# Side-chain swaps in a minibinder for an Arthrobacter MarR regulator

The target is a MarR family winged helix-turn-helix transcriptional regulator from Arthrobacter. Its binding site is mostly helical, with many methionines, leucines and valines flanked by polar residues.

Target sequence: MEFIMRREMDLNETDFQAMQHLMKQRSMSPGELAKLLHLTAAATTTVIDRLARKGHITRTPHPTDRRRLLISPSEQSERAAMEKLMPMIMDVDNKVRSYDDGEQAVIVDFLGSVVASMSSRVEDLKNGHAPSPATEQNDSRKV

Starting binder, 66 residues: NHKEKIKMYESGIRQQDIISEAIDYAYKNGLIKTESRYKILKLLAEVIKKGFQILLLIEQIKLANQ

A model of the two together, with the target as the first chain:
Amino acid sequence: MEFIMRREMDLNETDFQAMQHLMKQRSMSPGELAKLLHLTAAATTTVIDRLARKGHITRTPHPTDRRRLLISPSEQSERAAMEKLMPMIMDVDNKVRSYDDGEQAVIVDFLGSVVASMSSRVEDLKNGHAPSPATEQNDSRKV
Amino acid sequence: NHKEKIKMYESGIRQQDIISEAIDYAYKNGLIKTESRYKILKLLAEVIKKGFQILLLIEQIKLANQ
């Protein structure tokens, strides 16, 4: 995936690494990107400007401080990444097609029940079986 | 370490969200033609995502109990 995206998007190594971070963490500040790339603020601005000119990223106002900007993958870049996943998705869809309508209904019911059970486990872990994220905040009071 | 595992599981969750969006794209554009197959693919992605969420929470509990 990594080298294929680099070739098809015509990106140098630094610009490709920036896009990988942005695809994983949908939006971030230029300062956050500079830290991830191990670059100066000036070098990071150059990367951002180049990616924006190529249509790979967009800038949006920060939701709580409009003087700050966040950078995000463009709709075009997100669509291109989705298309790279499509062969794997279509392979799985082809396997599902081997089951008839009644069999597919059973699979939907089964997977739905599995998701419901796992969702219940997620909520149990958040709410009552072990220290919550608030307990980690209480650990910040250790001396 | 626990913090590296947490980042790995968070990345896995994000990857399943991207896959789920690609499944939506395929259905919207007629590559997956039936609602039944669409639901199965969406549920498979959701199972994997929930797996990463559970592993993330367990690892966060381990870190809190150090």

The binder's first helix lies against target Met82 to Ile89 and reaches Lys24, while its second runs from target Val92 to Lys126. Each mutant carries swaps in the binder and is compared with the parent sequence, the best design so far. All structures and binding effects are computed, and none has been tested experimentally.

## 1. Q15M and I48V

Neither binder Gln15, in the first helix, nor Ile48, in the second, has a steady target contact. Predicted binding for this mutant is on a par with the parent sequence. Met15 reaches target Leu85, while Val48 makes no lasting contact. This small hydrophobic addition apparently counts for little.

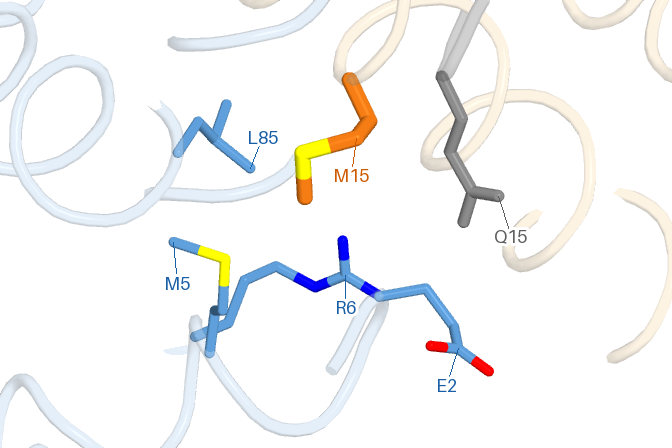
Q15M near target Glu2, Met5, Arg6 and Leu85, with the old side chain gray, the new one orange and target residues blue. Dashes in these pictures mark polar contacts in a single prediction; the text goes by what most predictions agree on, which may be fewer bonds.

## 2. S11A and S36T

Binder Ser11 has no stable partner, and Ser36, early in the second helix, hydrogen-bonds to target Gln104. The mutant shows unchanged binding in the model. Ala11 stays free, while Thr36 and binder Arg37 rest against target Gln104. Either that packing replaces the hydrogen bond or the bond contributes little.

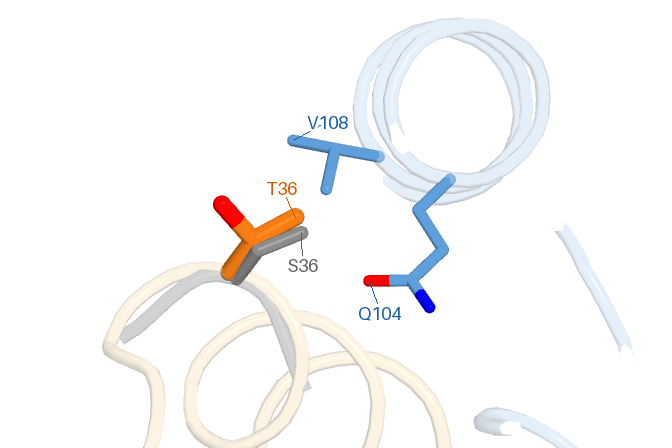
S36T beside target Gln104 and Val108.

## 3. E21R and E46F

Binder Glu21 grazes target Met82, and Glu46 lies against target Val115. In simulations, the mutant is predicted to bind about as favorably as the parent sequence. Arg21 hydrogen-bonds to the backbone of target Met23 and Lys24 but approaches the positive Arg26, which may cancel the benefit. Phe46 finds no partner beyond target Val115.

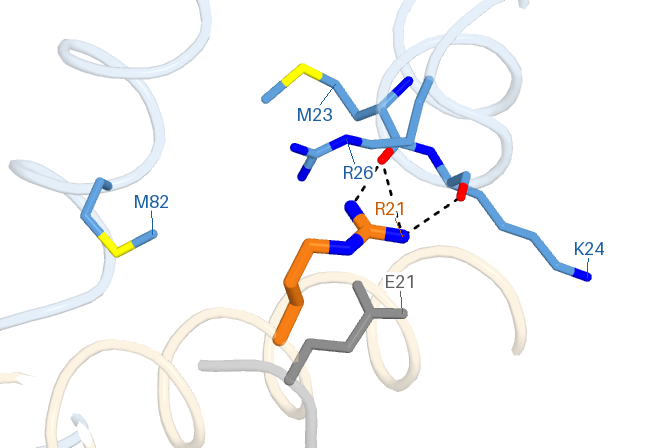
E21R with target Met23, Lys24, Arg26 and Met82.

## 4. L57M and I58E

Late in the second helix, binder Leu57 touches target Val122, Leu125 and Lys126, and Ile58 touches Leu125. When both swaps are introduced, predicted binding holds steady. Met57 keeps the same partners, and Glu58 adds a salt bridge to target Arg121. Such a bridge may barely repay the cost of drawing charges away from water.

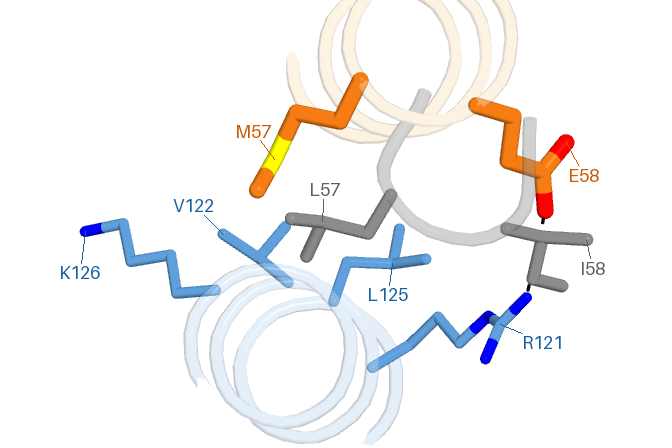
L57M and I58E against target Arg121, Val122, Leu125 and Lys126.

## 5. R14E, I19T and I58V

Binder Arg14 hydrogen-bonds to the target Met23 backbone and touches Lys24, near the like-charged Arg26. Binder Ile19 contacts target Leu85 and Met88, and Ile58 contacts Leu125. The computed result is parity with the parent sequence. Glu14 keeps only target Lys24, Thr19 loosens its packing, and Val58 retains target Leu125. Relief of charge repulsion may offset the lost contacts.

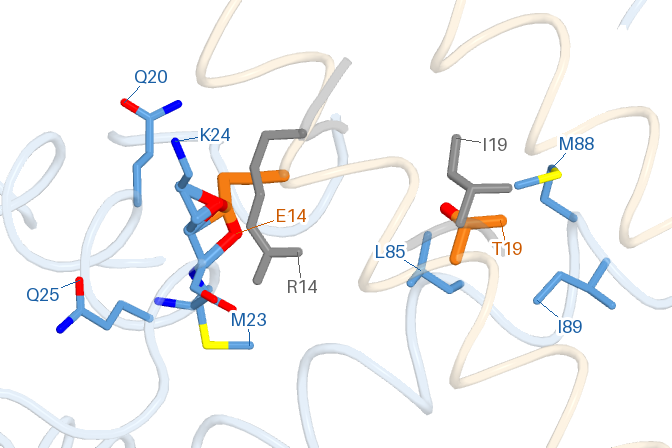
R14E and I19T with target residues including Met23, Lys24, Leu85 and Met88.

## 6. S36A, I40K and I54V

Binder Ser36 bonds to target Gln104. Binder Ile40 sits among target Val96, Gln104, Ile107 and Val108, and Ile54 among Met118, Arg121, Val122 and Leu125. The mutant shows sharply reduced predicted binding. Ala36 loses contact, Lys40 bonds to target Gln104 but gives up Val96 and Ile107, and Val54 keeps only target Met118. A charge in one hydrophobic patch and a shorter side chain in another are both plausible causes.

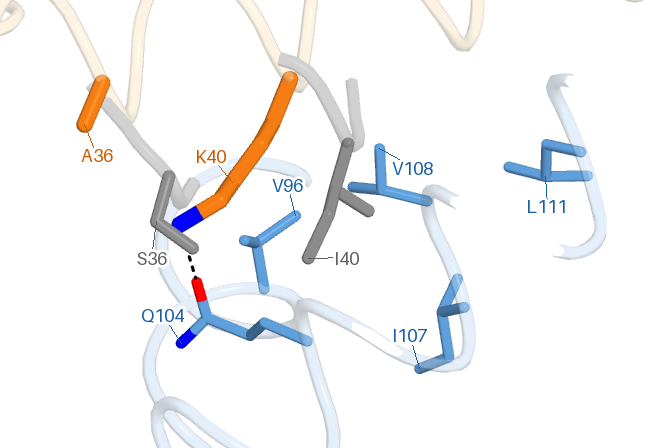
I40K and S36A near target Val96, Gln104, Ile107, Val108 and Leu111.

## 7. A22S and Y25S

In the first helix, binder Ala22 touches target Met82, and Tyr25 covers Met82 and Met86. The mutant is predicted to bind more favorably and becomes the parent sequence. Ser22 keeps target Met82, while Ser25 leaves the interface. Farther along, binder Ser11, Arg14 and Gln15 gain hydrogen bonds to target Gln20. Removing the bulky ring may let the helix settle differently, although neither swap is tested alone.

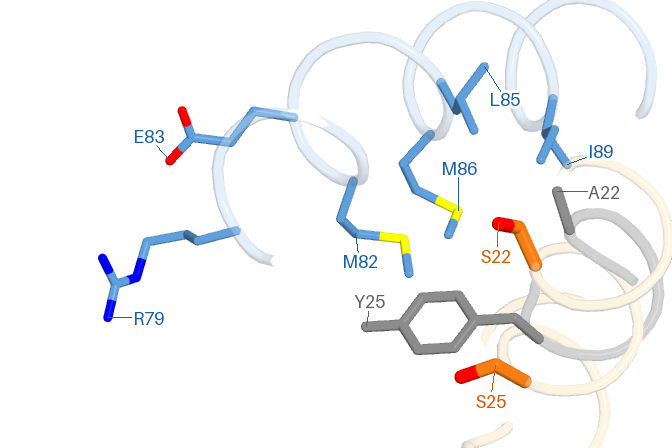
A22S and Y25S near target residues including Met82, Leu85, Met86 and Ile89.

## 8. L41Y and V47I

Midway along the second helix, binder Leu41 meets target Val92 and Asp93, and Val47 meets Val114 and Met118. With both swaps, predicted binding declines steeply. Tyr41 adds target Val96 and a hydrogen bond to Asp93, and Ile47 adds target Leu111 and Val115. However, binder Ile23, Ala26 and Leu31 lose target Ile89, Met86 and Met90, respectively. The extra bulk may pry that part of the binder away.

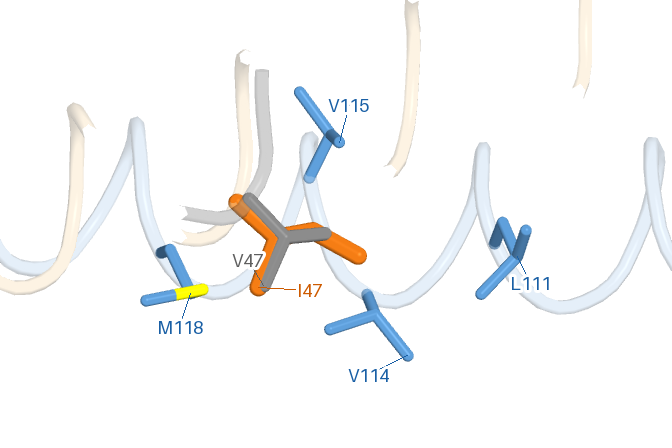
V47I among target Leu111, Val114, Val115 and Met118.

## 9. Q15M, S22M and E35L

Binder Gln15 bonds to target Gln20, Ser22 touches target Met82, and binder Glu35 has no steady partner. The modeled result is a gain, and this mutant becomes the parent sequence. Met15 contacts target Met5, Phe16 and Leu85, Met22 spreads across target Met82, Leu85, Met86 and Ile89, and Leu35 remains free. Flexible methionines suit this hydrophobic surface. Met22 is the likelier contributor, since the earlier mutant containing Q15M brought no predicted gain.

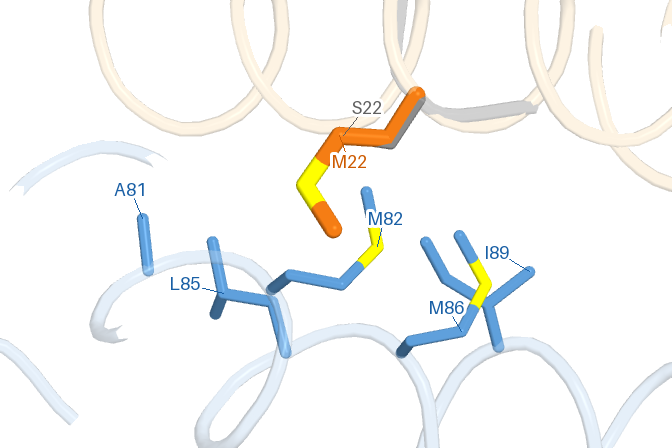
S22M against target Ala81, Met82, Leu85, Met86 and Ile89.

## 10. I18D, I23E and V47I

Binder Ile18 touches target Gln20 and Met23, Ile23 touches target Ile89, and Val47 touches target Val114 and Met118. The mutant shows reduced binding in the model. Asp18 trades its packing for a salt bridge to target Arg26, Glu23 stays against target Ile89, and Ile47 again broadens its contacts. Binder Ser11 loses its hydrogen bonds to target Glu2 and Gln20. Carboxylates probably suit these nonpolar contacts poorly, though V47I may share responsibility.

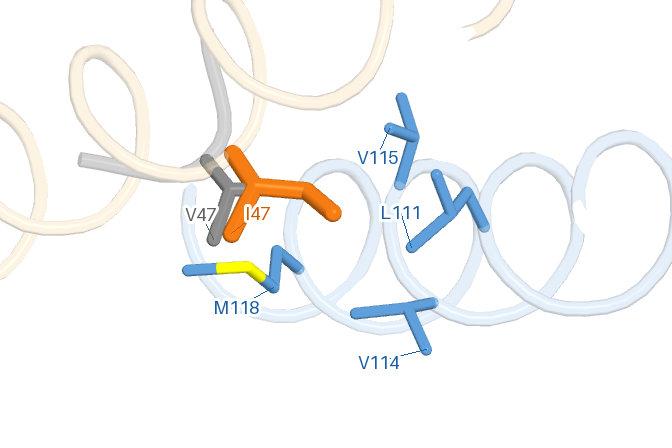
V47I with target Leu111, Val114, Val115 and Met118.

## 11. M15S and L43M

Binder Met15 contacts target Met5, Phe16 and Leu85, while Leu43 lies on target Val108, Leu111 and Gly112. From simulations of the complex, the mutant is expected to bind about as well as the parent sequence. Ser15 hydrogen-bonds to target Gln20, and Met43 keeps target Val108 and Leu111. Position 15 seems able to exchange packing for a polar contact.

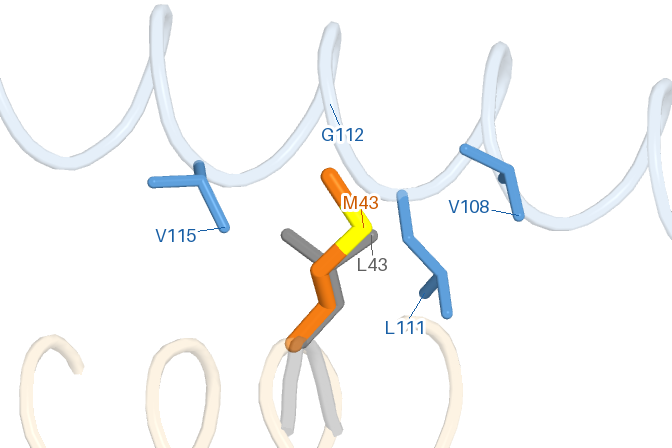
L43M beside target Val108, Leu111, Gly112 and Val115.

## 12. R37P, L41Y and I58M

Binder Arg37 forms a salt bridge with target Asp93 and touches Val96 and Arg97. Binder Leu41 meets target Val92 and Asp93, and Ile58 meets Leu125. When these swaps are introduced, predicted binding declines. Pro37 keeps only target Val96, Tyr41 again bonds to target Asp93, and Met58 retains target Leu125. Binder Ser36 also loses its bond to target Gln104. The missing salt bridge, proline's rigid backbone or tyrosine's bulk could each be responsible.

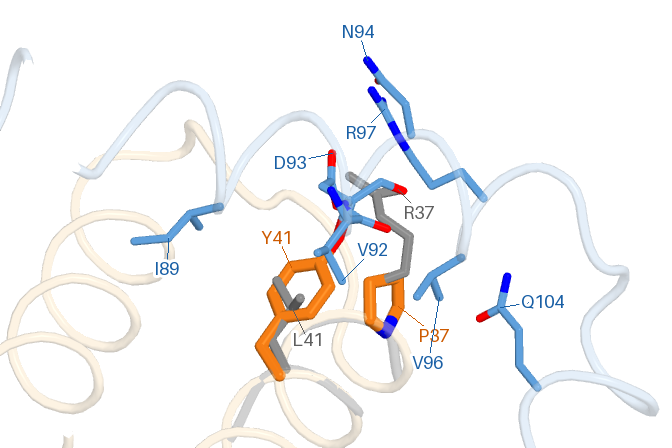
R37P and L41Y near target residues including Val92, Asp93, Val96 and Arg97.

## 13. S11Q and M15Q

Binder Ser11 hydrogen-bonds to target Glu2 and Gln20, and Met15 rests on target Met5, Phe16 and Leu85. The computed result is a loss relative to the parent sequence. Gln11 has no stable contact, and Gln15 only brushes target Leu85. Since position 15 tolerated serine, the lost Ser11 bonds are the stronger suspect. Ser11 had no such bonds when alanine replaced it without a predicted cost.

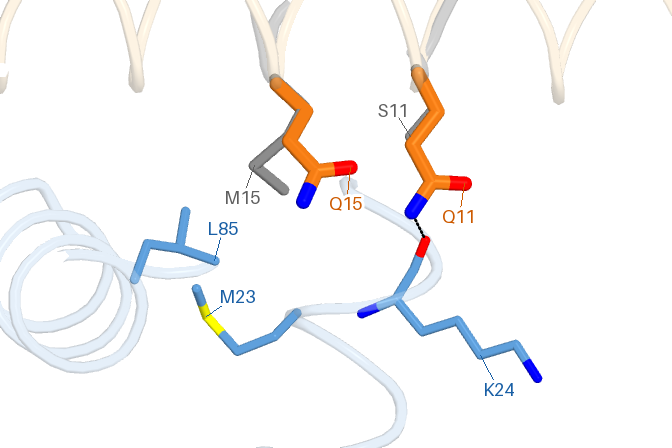
S11Q and M15Q near target Met23, Lys24 and Leu85, with the old binder overlaid on the new pose.

## 14. Q16L and R37K

Binder Gln16 has no lasting contact, while Arg37 pairs with target Asp93 and touches Val96 and the like-charged Arg97. The mutant shows essentially unchanged predicted binding. Leu16 stays free, and Lys37 preserves the salt bridge and the contact with target Val96. Either long, positive side chain appears adequate here.

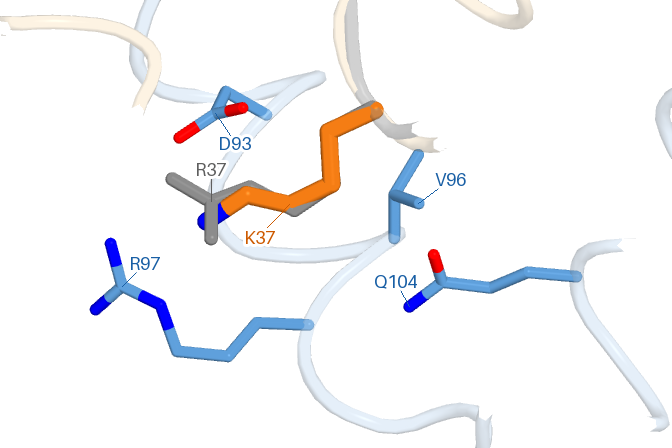
R37K with target Asp93, Val96, Arg97 and Gln104.

## 15. R14I, E21D and S36A

Binder Arg14 bonds to target Gln20 and lies along His21 and Lys24. Binder Glu21 pairs with target Arg26, and Ser36 bonds to target Gln104. In simulations, the mutant is predicted to bind about as favorably as the parent sequence. Ile14 keeps the packing, but none of these polar bonds survives. They appear dispensable, which points to I40K or I54V as the source of mutant 6's large loss.

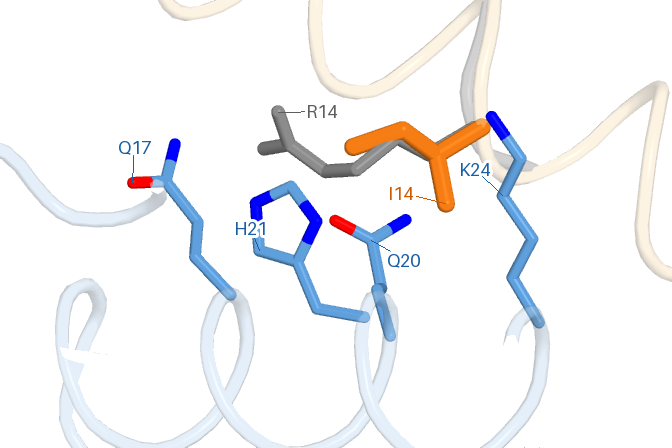
R14I against target Gln17, Gln20, His21 and Lys24.

## 16. A26Y and I40F

Binder Ala26 touches target Met86, and Ile40 sits among target Val96, Gln104, Ile107 and Val108. With both swaps, modeled binding declines. Tyr26 contacts target Ile89 and Met90 instead, and Phe40 exchanges target Gln104 for Leu111. Binder Met15, Ile18 and Ile23 lose target Phe16, Gln20 and Ile89, respectively. These first-helix losses suggest crowding by the ring at position 26.

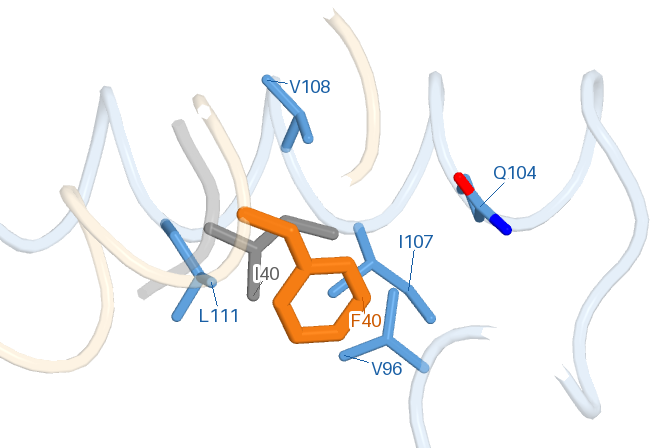
I40F among target Val96, Gln104, Ile107, Val108 and Leu111.

## 17. S11F and L31V

Binder Ser11 bonds to target Glu2 and Gln20, and Leu31, in the connecting loop, touches target Met90. The predicted result is a loss relative to the parent sequence. Val31 retains its partner, but Phe11 only skims target Met23 and Met82, and binder Arg14 loses its bond to target Gln20. As with glutamine, a larger residue at position 11 seems to disrupt the local hydrogen bonds.

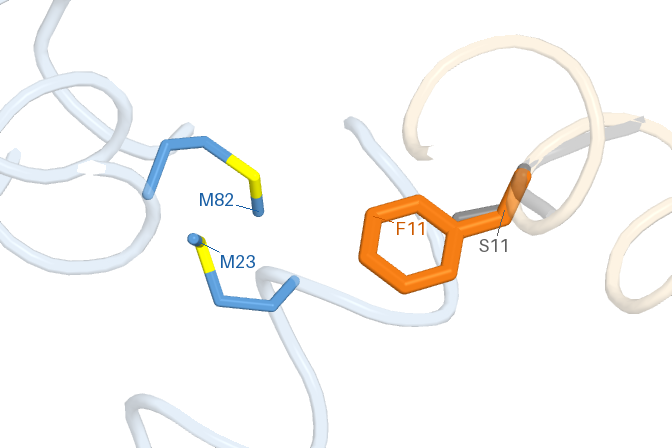
S11F near target Met23 and Met82, with the old binder overlaid on the new pose.

## 18. I40F, E46I and N65Y

Binder Ile40 contacts target Val96, Gln104, Ile107 and Val108, Glu46 touches target Val115, and binder Asn65 has no steady partner. The mutant shows about the same computed binding as the parent sequence. Phe40 keeps those contacts and adds target Leu111, Ile46 stays on target Val115, and Tyr65 remains free. Phenylalanine thus appears tolerated, making A26Y the likelier cause of mutant 16's decline.

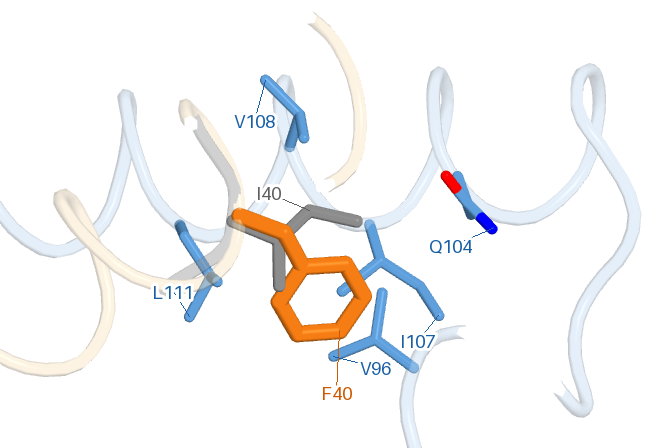
I40F with target Val96, Gln104, Ile107, Val108 and Leu111.

## What the predictions favor

The best design is mutant 9, which differs from the start by Q15M, A22M, Y25S and E35L. Its interface is modeled with confidence, and it is predicted to bind better than the starting sequence.

Final binder: NHKEKIKMYESGIRMQDIISEMIDSAYKNGLIKTLSRYKILKLLAEVIKKGFQILLLIEQIKLANQ

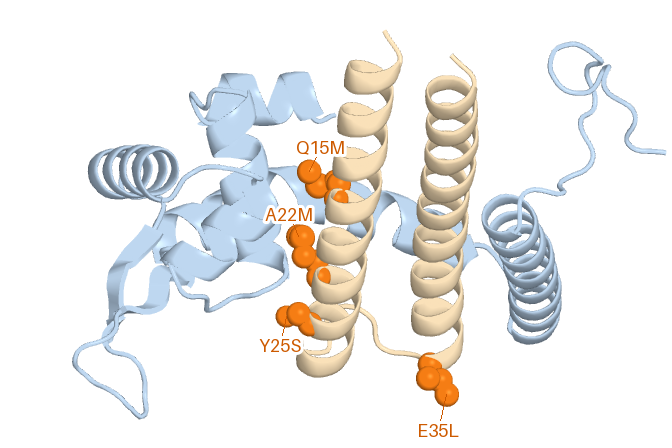
The final complex, with the target pale blue, the binder pale orange and side chains that differ from the start as orange spheres.

The predictions favor a close-fitting hydrophobic face on the second helix. Binder positions 40, 41, 43, 44, 47, 54 and 57 carry it, from target Val92 to Leu125. Position 40 accepts isoleucine or phenylalanine, while Leu41, Val47 and Ile54 are best retained. Arginine or lysine at position 37 complements target Asp93.

On the first helix, the models favor methionine at position 22 against target Met82 to Ile89, small residues at 25 and 26, and serine at 11 for bonding to target Glu2 and Gln20. Binder positions 14, 15, 21, 36, 46 and 58 are more permissive.

Because swaps are tested in groups, the cautions are inferences. The predictions argue against charges at binder positions 18, 23 and 40, proline at 37, a shorter side chain at 54, and added bulk at 11, 26, 41 or 47, where new local contacts can come at the expense of the wider fit.